User: The target is the ATP synthase epsilon chain from candidate-phyla bacteria, possibly a single domain: MRLKIHTVHGMVFDGQVEKVELPSKVGMLCILPQHNPLTAMVIPGIVRFVPEEKKGSEFLSDTEFLFEDEKIAMAVGEGFMYTDGQAVVLFVASATVSPKTDQQVLEEMKTDLEKQIADIKASGNQEEIERAYLNLQKLTADLQLLRIKERKSGKKAG

The starting design is a 72-residue minibinder: DRERIIAFFTELEEALLRLAARQDRLPDGDFRPDLEKVLKRFFNSSPLVRAVLREMYEKGKFVKGLWAIVQN

Where does it sit?

Reply: Mainly, its first two helices cover target strands bearing Met41, Phe80 and Phe91. Every structure and outcome here is predicted rather than measured. Mutated residues are the binder's, and the partners they touch are the target's.

User: The first candidate has valine in place of Ala15, which touches Phe91, and tyrosine in place of Phe42, which contacts Val8, Gly79, Phe91, Val92 and Ala93. How does it bind?

Reply: Far more weakly than the start, by prediction. No reliable pose emerges, so contacts cannot explain why.

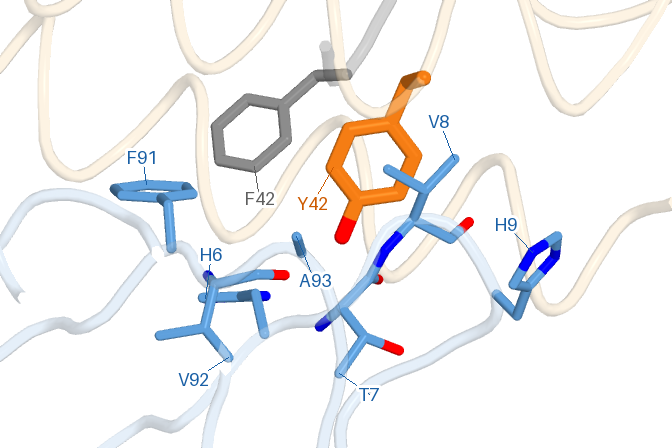
Tyrosine in place of Phe42, overlaid on the earlier pose near target Val8 and Phe91, with the old side chain gray, the new orange and the target blue. The close-ups each come from a single predicted structure, whose polar contacts are dashed; a bond that most other predictions lack is treated as absent in the text.

User: Is leucine in place of Phe8, with aspartate in place of Glu11, a gain or a loss? Phe8 touches His6, Thr7, Val8 and Phe91; Glu11 salt-bridges Lys4.

Reply: A large predicted loss. Asp11 keeps the bridge, but Leu8 loses Thr7 and Val8, suggesting the ring's reach matters.

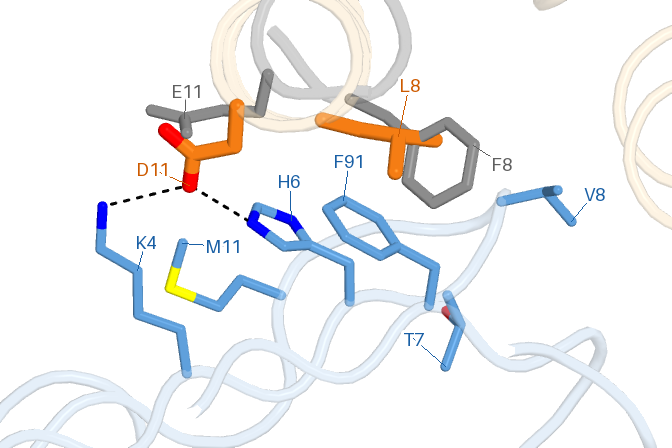
Leucine in place of Phe8 and aspartate in place of Glu11, near target Lys4, His6 and Phe91.

User: Does it attach better with tyrosine in place of that Phe8 and threonine in place of Phe31, which rests against Thr39 and Met41?

Reply: No, it is modelled to attach far less well. Tyr8 keeps its partners, while Thr31 loses Thr39. Either hydroxyl may suit this nonpolar packing poorly.

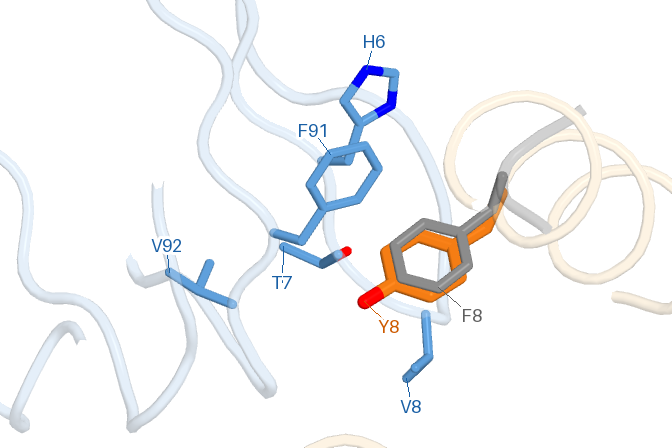
Tyrosine in place of Phe8, near target His6, Val8 and Phe91.

User: Take arginine in place of Lys37, which pairs with Glu130, methionine in place of Phe42, and aspartate in place of Ser45, which grazes Val8. Where does that stand?

Reply: Level with the start, as computed. Arg37 nears the like-charged Lys25, Met42 loses Gly79 and Phe91, and Asp45 hydrogen-bonds to His9. These effects may cancel.

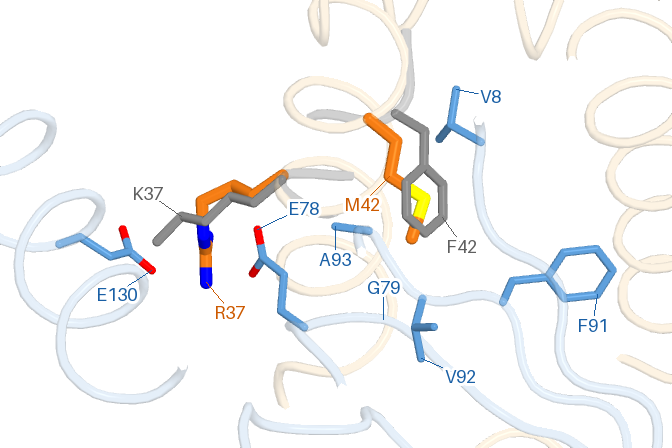
Methionine in place of Phe42 and arginine in place of Lys37, near target Val92 and Glu130.

User: Next come threonine in place of Arg4 (touching His9 and Gly10), glutamate in place of Leu19 (Thr39, Phe80, Tyr82) and tyrosine in place of Val38 (Met41, Glu78, Gly79). Should binding be worse?

Reply: Yes, far worse in the prediction. Thr4 loses Gly10 and Glu19 loses both aromatic partners, though Tyr38 hydrogen-bonds to Phe91's backbone. Charge on a hydrophobic patch is one plausible cause.

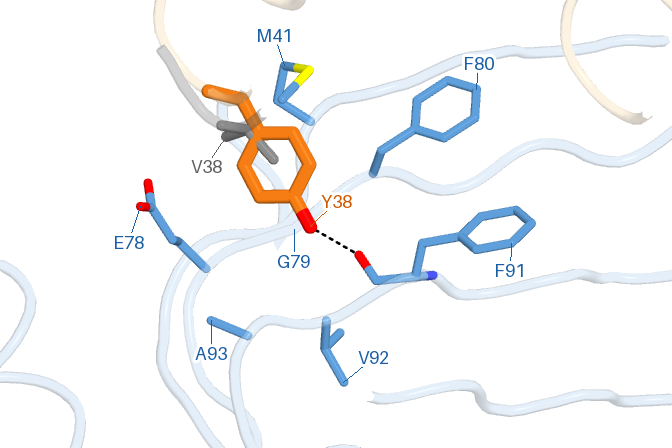
Tyrosine in place of Val38, near target Met41, Glu78 and Phe91.

User: Is binding tighter or looser with tryptophan in place of that Val38 and glutamine in place of Arg41, which salt-bridges Glu78?

Reply: Looser, by prediction. Gln41 trades the bridge for a hydrogen bond to Glu130. Trp38 reaches Phe80 and Phe91, but binder Phe42 loses Phe91 and Val92, suggesting crowding.

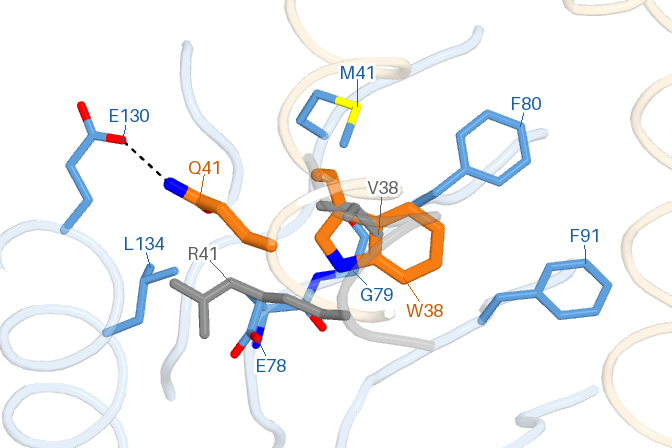
Tryptophan in place of Val38 and glutamine in place of Arg41, near target Glu78, Phe91 and Glu130.

User: With those same starting contacts, describe binding with leucine in place of Phe8 and alanine in place of Arg41.

Reply: It is predicted to be far weaker, so the start remains the best design so far. There is no dependable pose to interpret, though both Leu8 candidates fare badly.

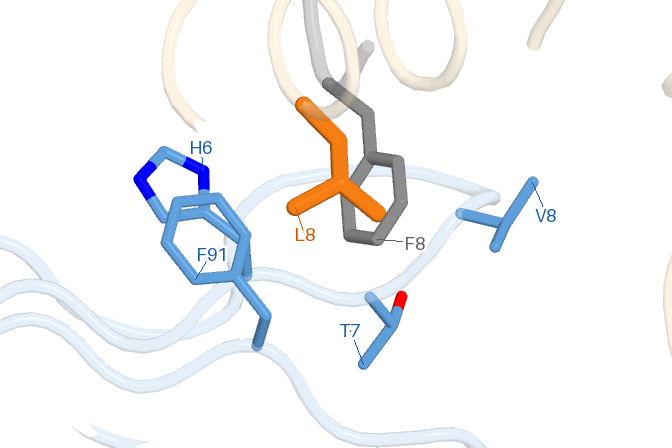
Leucine in place of Phe8, overlaid on the earlier pose near target His6 and Phe91.

User: What about isoleucine in place of Phe9, which brushes Val8, and tryptophan in place of Leu26, a loop residue without lasting contact: gain or loss?

Reply: A predicted gain, and both carry forward. Neither new residue steadily touches the target. Binder Arg41 gains a bridge to Glu127, but the cause is unclear.

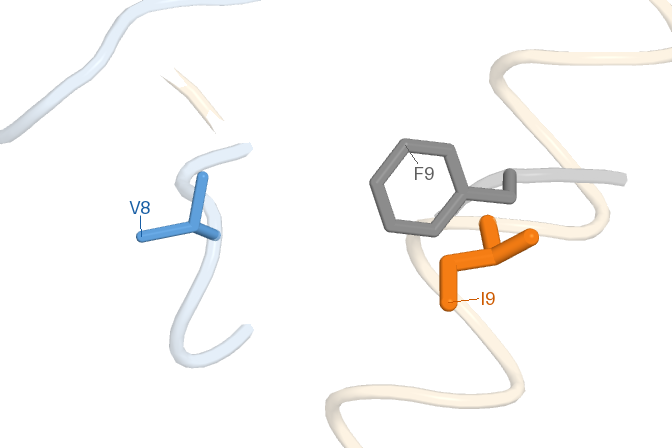
Isoleucine in place of Phe9, near target Val8.

User: Does that design attach better with alanine in place of Glu11, which contacts Lys4, His6 and Phe91, and alanine in place of Pro27, a loop residue touching Thr39?

Reply: No, about as before by prediction. Ala11 keeps only Phe91 and Ala27 loses contact, so the Lys4 bridge looks dispensable.

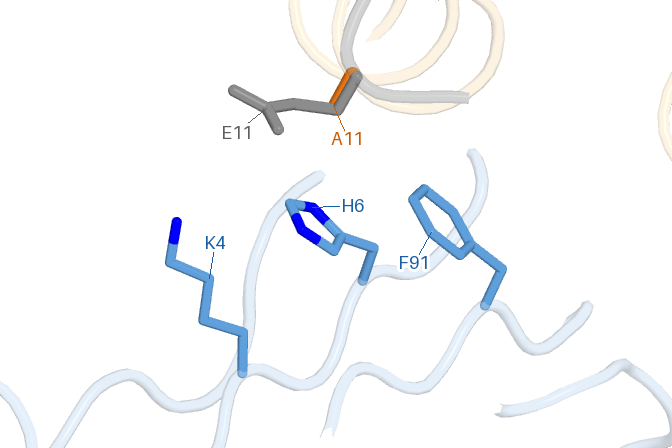
Alanine in place of Glu11, near target Lys4, His6 and Phe91.

User: Where does alanine in place of Glu11 stand when joined by valine in place of Gly65, which lacks steady contact in helix 4?

Reply: Level with the best design so far, as modelled. Ala11 again retains Phe91, and Val65 apparently adds nothing to the interface.

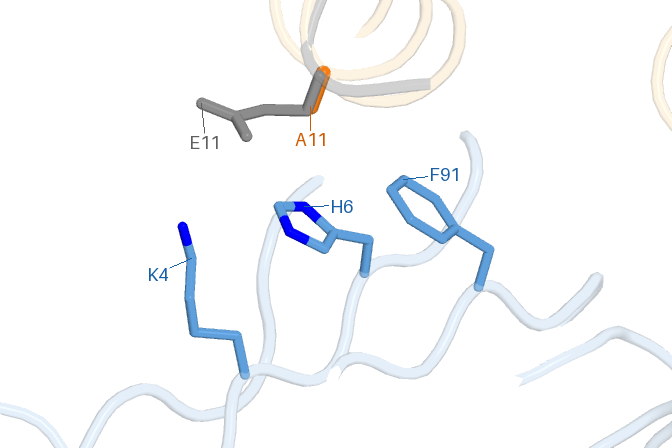
Alanine in place of Glu11, beside target Lys4, His6 and Phe91.

User: Should binding worsen with proline in place of Arg18 (hydrogen-bonded to Tyr82), isoleucine in place of Phe31 (touching Thr39, Ala40, Met41) and isoleucine in place of Val38 (Met41, Gly79)?

Reply: Yes, it is expected to be far worse. Pro18 loses Tyr82 and Ile31 loses Ala40, while Ile38 adds Glu78. Proline may also distort helix 1.

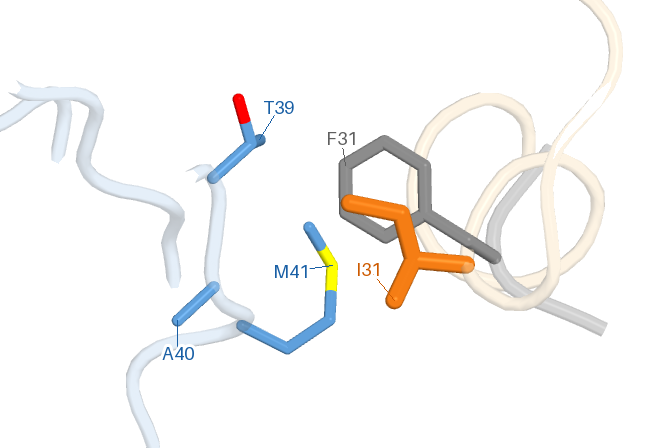
Isoleucine in place of Phe31, near target Thr39, Ala40 and Met41.

User: Consider phenylalanine in place of Leu12, which lies against Phe80 and Phe91, with arginine in place of Pro27 and tryptophan in place of Phe31, both touching Thr39. Tighter or looser?

Reply: Much looser, as computed. Phe12 keeps its partners, Arg27 loses contact and Trp31 retains only Thr39. The larger rings may fit poorly.

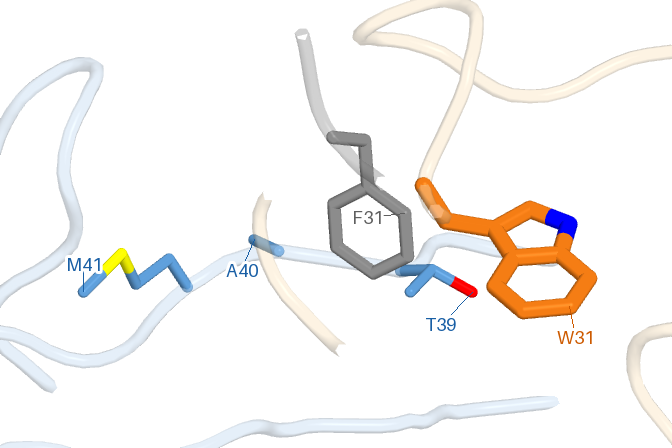
Tryptophan in place of Phe31, near target Thr39, Ala40 and Met41.

User: Does it attach better with alanine in place of Glu11 and tryptophan in place of Phe42, both neighbours of target Phe91?

Reply: No, predicted attachment is about the same. Ala11 behaves as before, and Trp42 exchanges Val8 for Phe80, suggesting room for another large hydrophobic group.

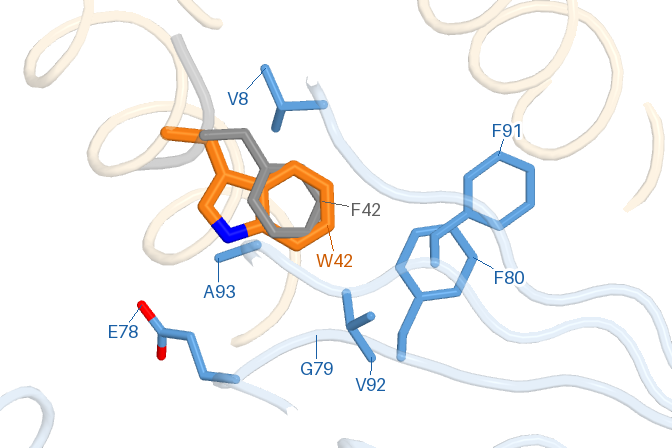
Tryptophan in place of Phe42, near target Val8, Phe80 and Phe91.

User: Is arginine in place of Ala15 (touching Tyr82 and Phe91), with phenylalanine in place of Leu35 (Phe80), a gain or a loss?

Reply: A large computed loss. Both keep their partners, but binder Leu12 loses Phe80 and binder Phe31 loses Thr39. Added bulk probably pries neighbouring contacts apart.

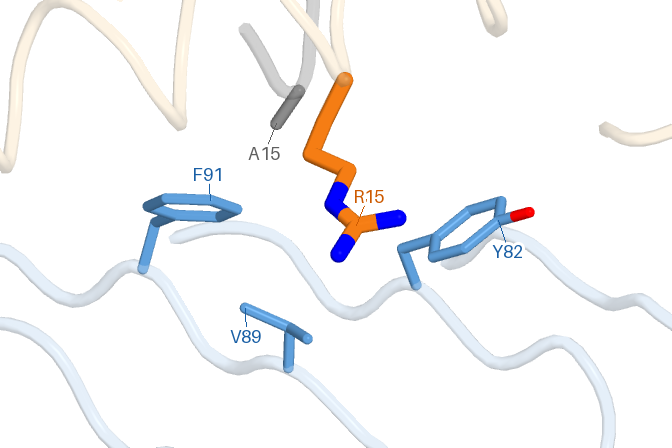
Arginine in place of Ala15, near target Tyr82 and Phe91.

User: Does attachment improve with alanine in place of Glu11 and arginine in place of Lys37? The originals bridge to Lys4 and Glu130, respectively.

Reply: Yes, it is predicted to attach better, and both are kept. Ala11 touches only Phe91 and Arg37 merely grazes Glu130, so contacts do not explain it. Each also appears in level candidates, so context may matter.

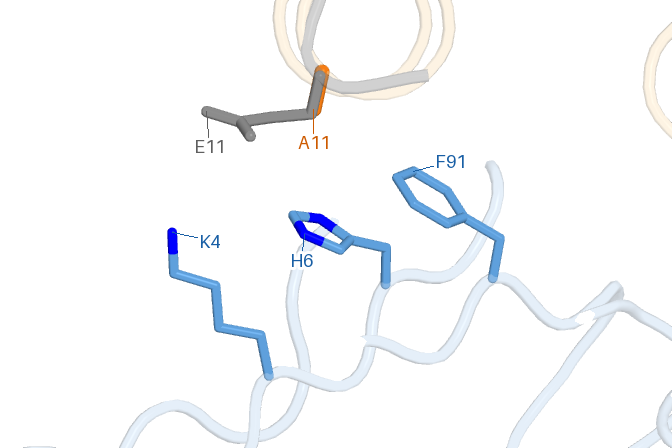
Alanine in place of Glu11, with target Lys4, His6 and Phe91.

User: Now take arginine in place of Ile5 and aspartate in place of Ser45, both skimming Val8, plus methionine in place of Phe42, which still has its starting contacts. Where does that stand?

Reply: Ahead in predicted binding, and all three carry forward. Arg5 skims Val8, Met42 keeps Val92 and Ala93, and Asp45 salt-bridges Arg131. That bridge, absent from the earlier Asp45 candidate, may help, though no mutation is isolated.

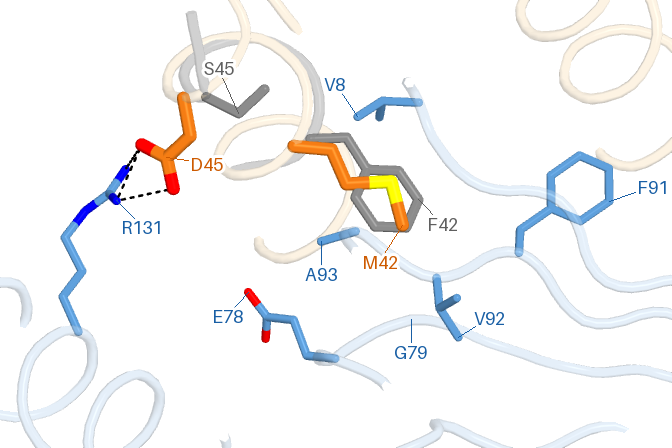
Methionine in place of Phe42 and aspartate in place of Ser45, near target Val92, Ala93 and Arg131.

User: Is it tighter or looser with glycine in place of Arg4, which brushes His9 and Gly10, and glutamate in place of Arg18, which leans on Tyr82?

Reply: Looser, by prediction, so neither is kept. Gly4 loses contact and Glu18 hardly reaches Tyr82. Glycine may also destabilize the helix.

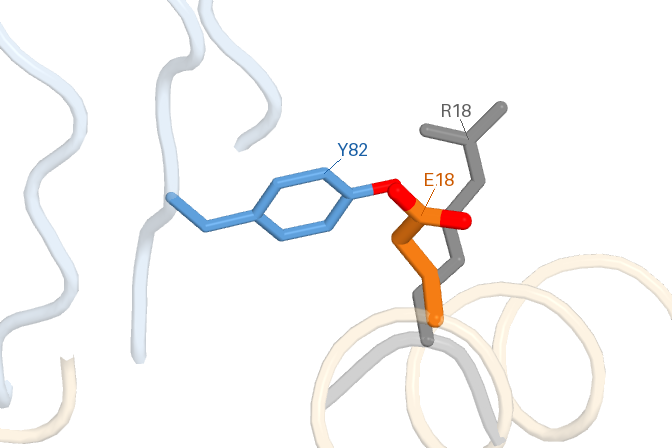
Glutamate in place of Arg18, near target Tyr82.

User: Which design is best overall?

Reply: The one carrying Arg5, Ile9, Ala11, Trp26, Arg37, Met42 and Asp45, with a confidently modelled interface and far better predicted binding than the start: DRERRIAFITALEEALLRLAARQDRWPDGDFRPDLERVLKRMFNDSPLVRAVLREMYEKGKFVKGLWAIVQN

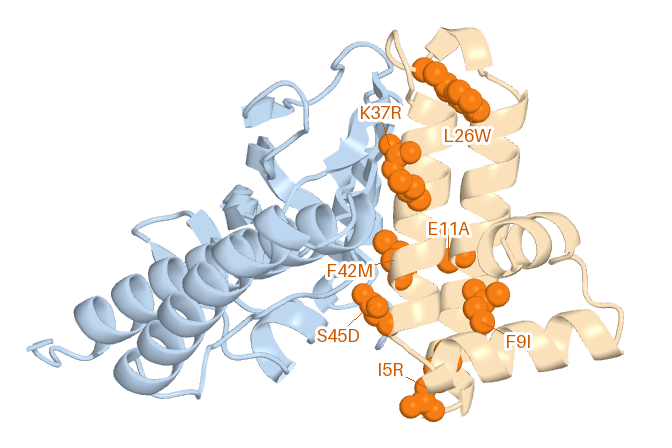
The final complex, with the target pale blue, the binder pale orange and mutated side chains as orange spheres.

User: What does this target want from a binder?

Reply: The predictions favor a closely fitted hydrophobic face: binder Phe8 against target His6, Val8 and Phe91, leucines 12, 19 and 35 around target Phe80, and binder Phe31 over target Thr39 and Met41. Binder positions 15 and 38 seem best kept small, while 42 tolerates phenylalanine, methionine or tryptophan, and 11 needs no charge.

At the rim, they favor binder Arg18 against target Tyr82, and complementary charges: binder Asp34 with target Lys25, binder Arg41 with target Glu78, Glu127 and Glu130, and binder Asp45 with target Arg131.

They disfavor replacing binder Phe8 or Phe31, adding charge or crowding to the hydrophobic patch, and putting proline or glycine in helix 1. Because every candidate combines mutations, these position-by-position preferences remain inferences.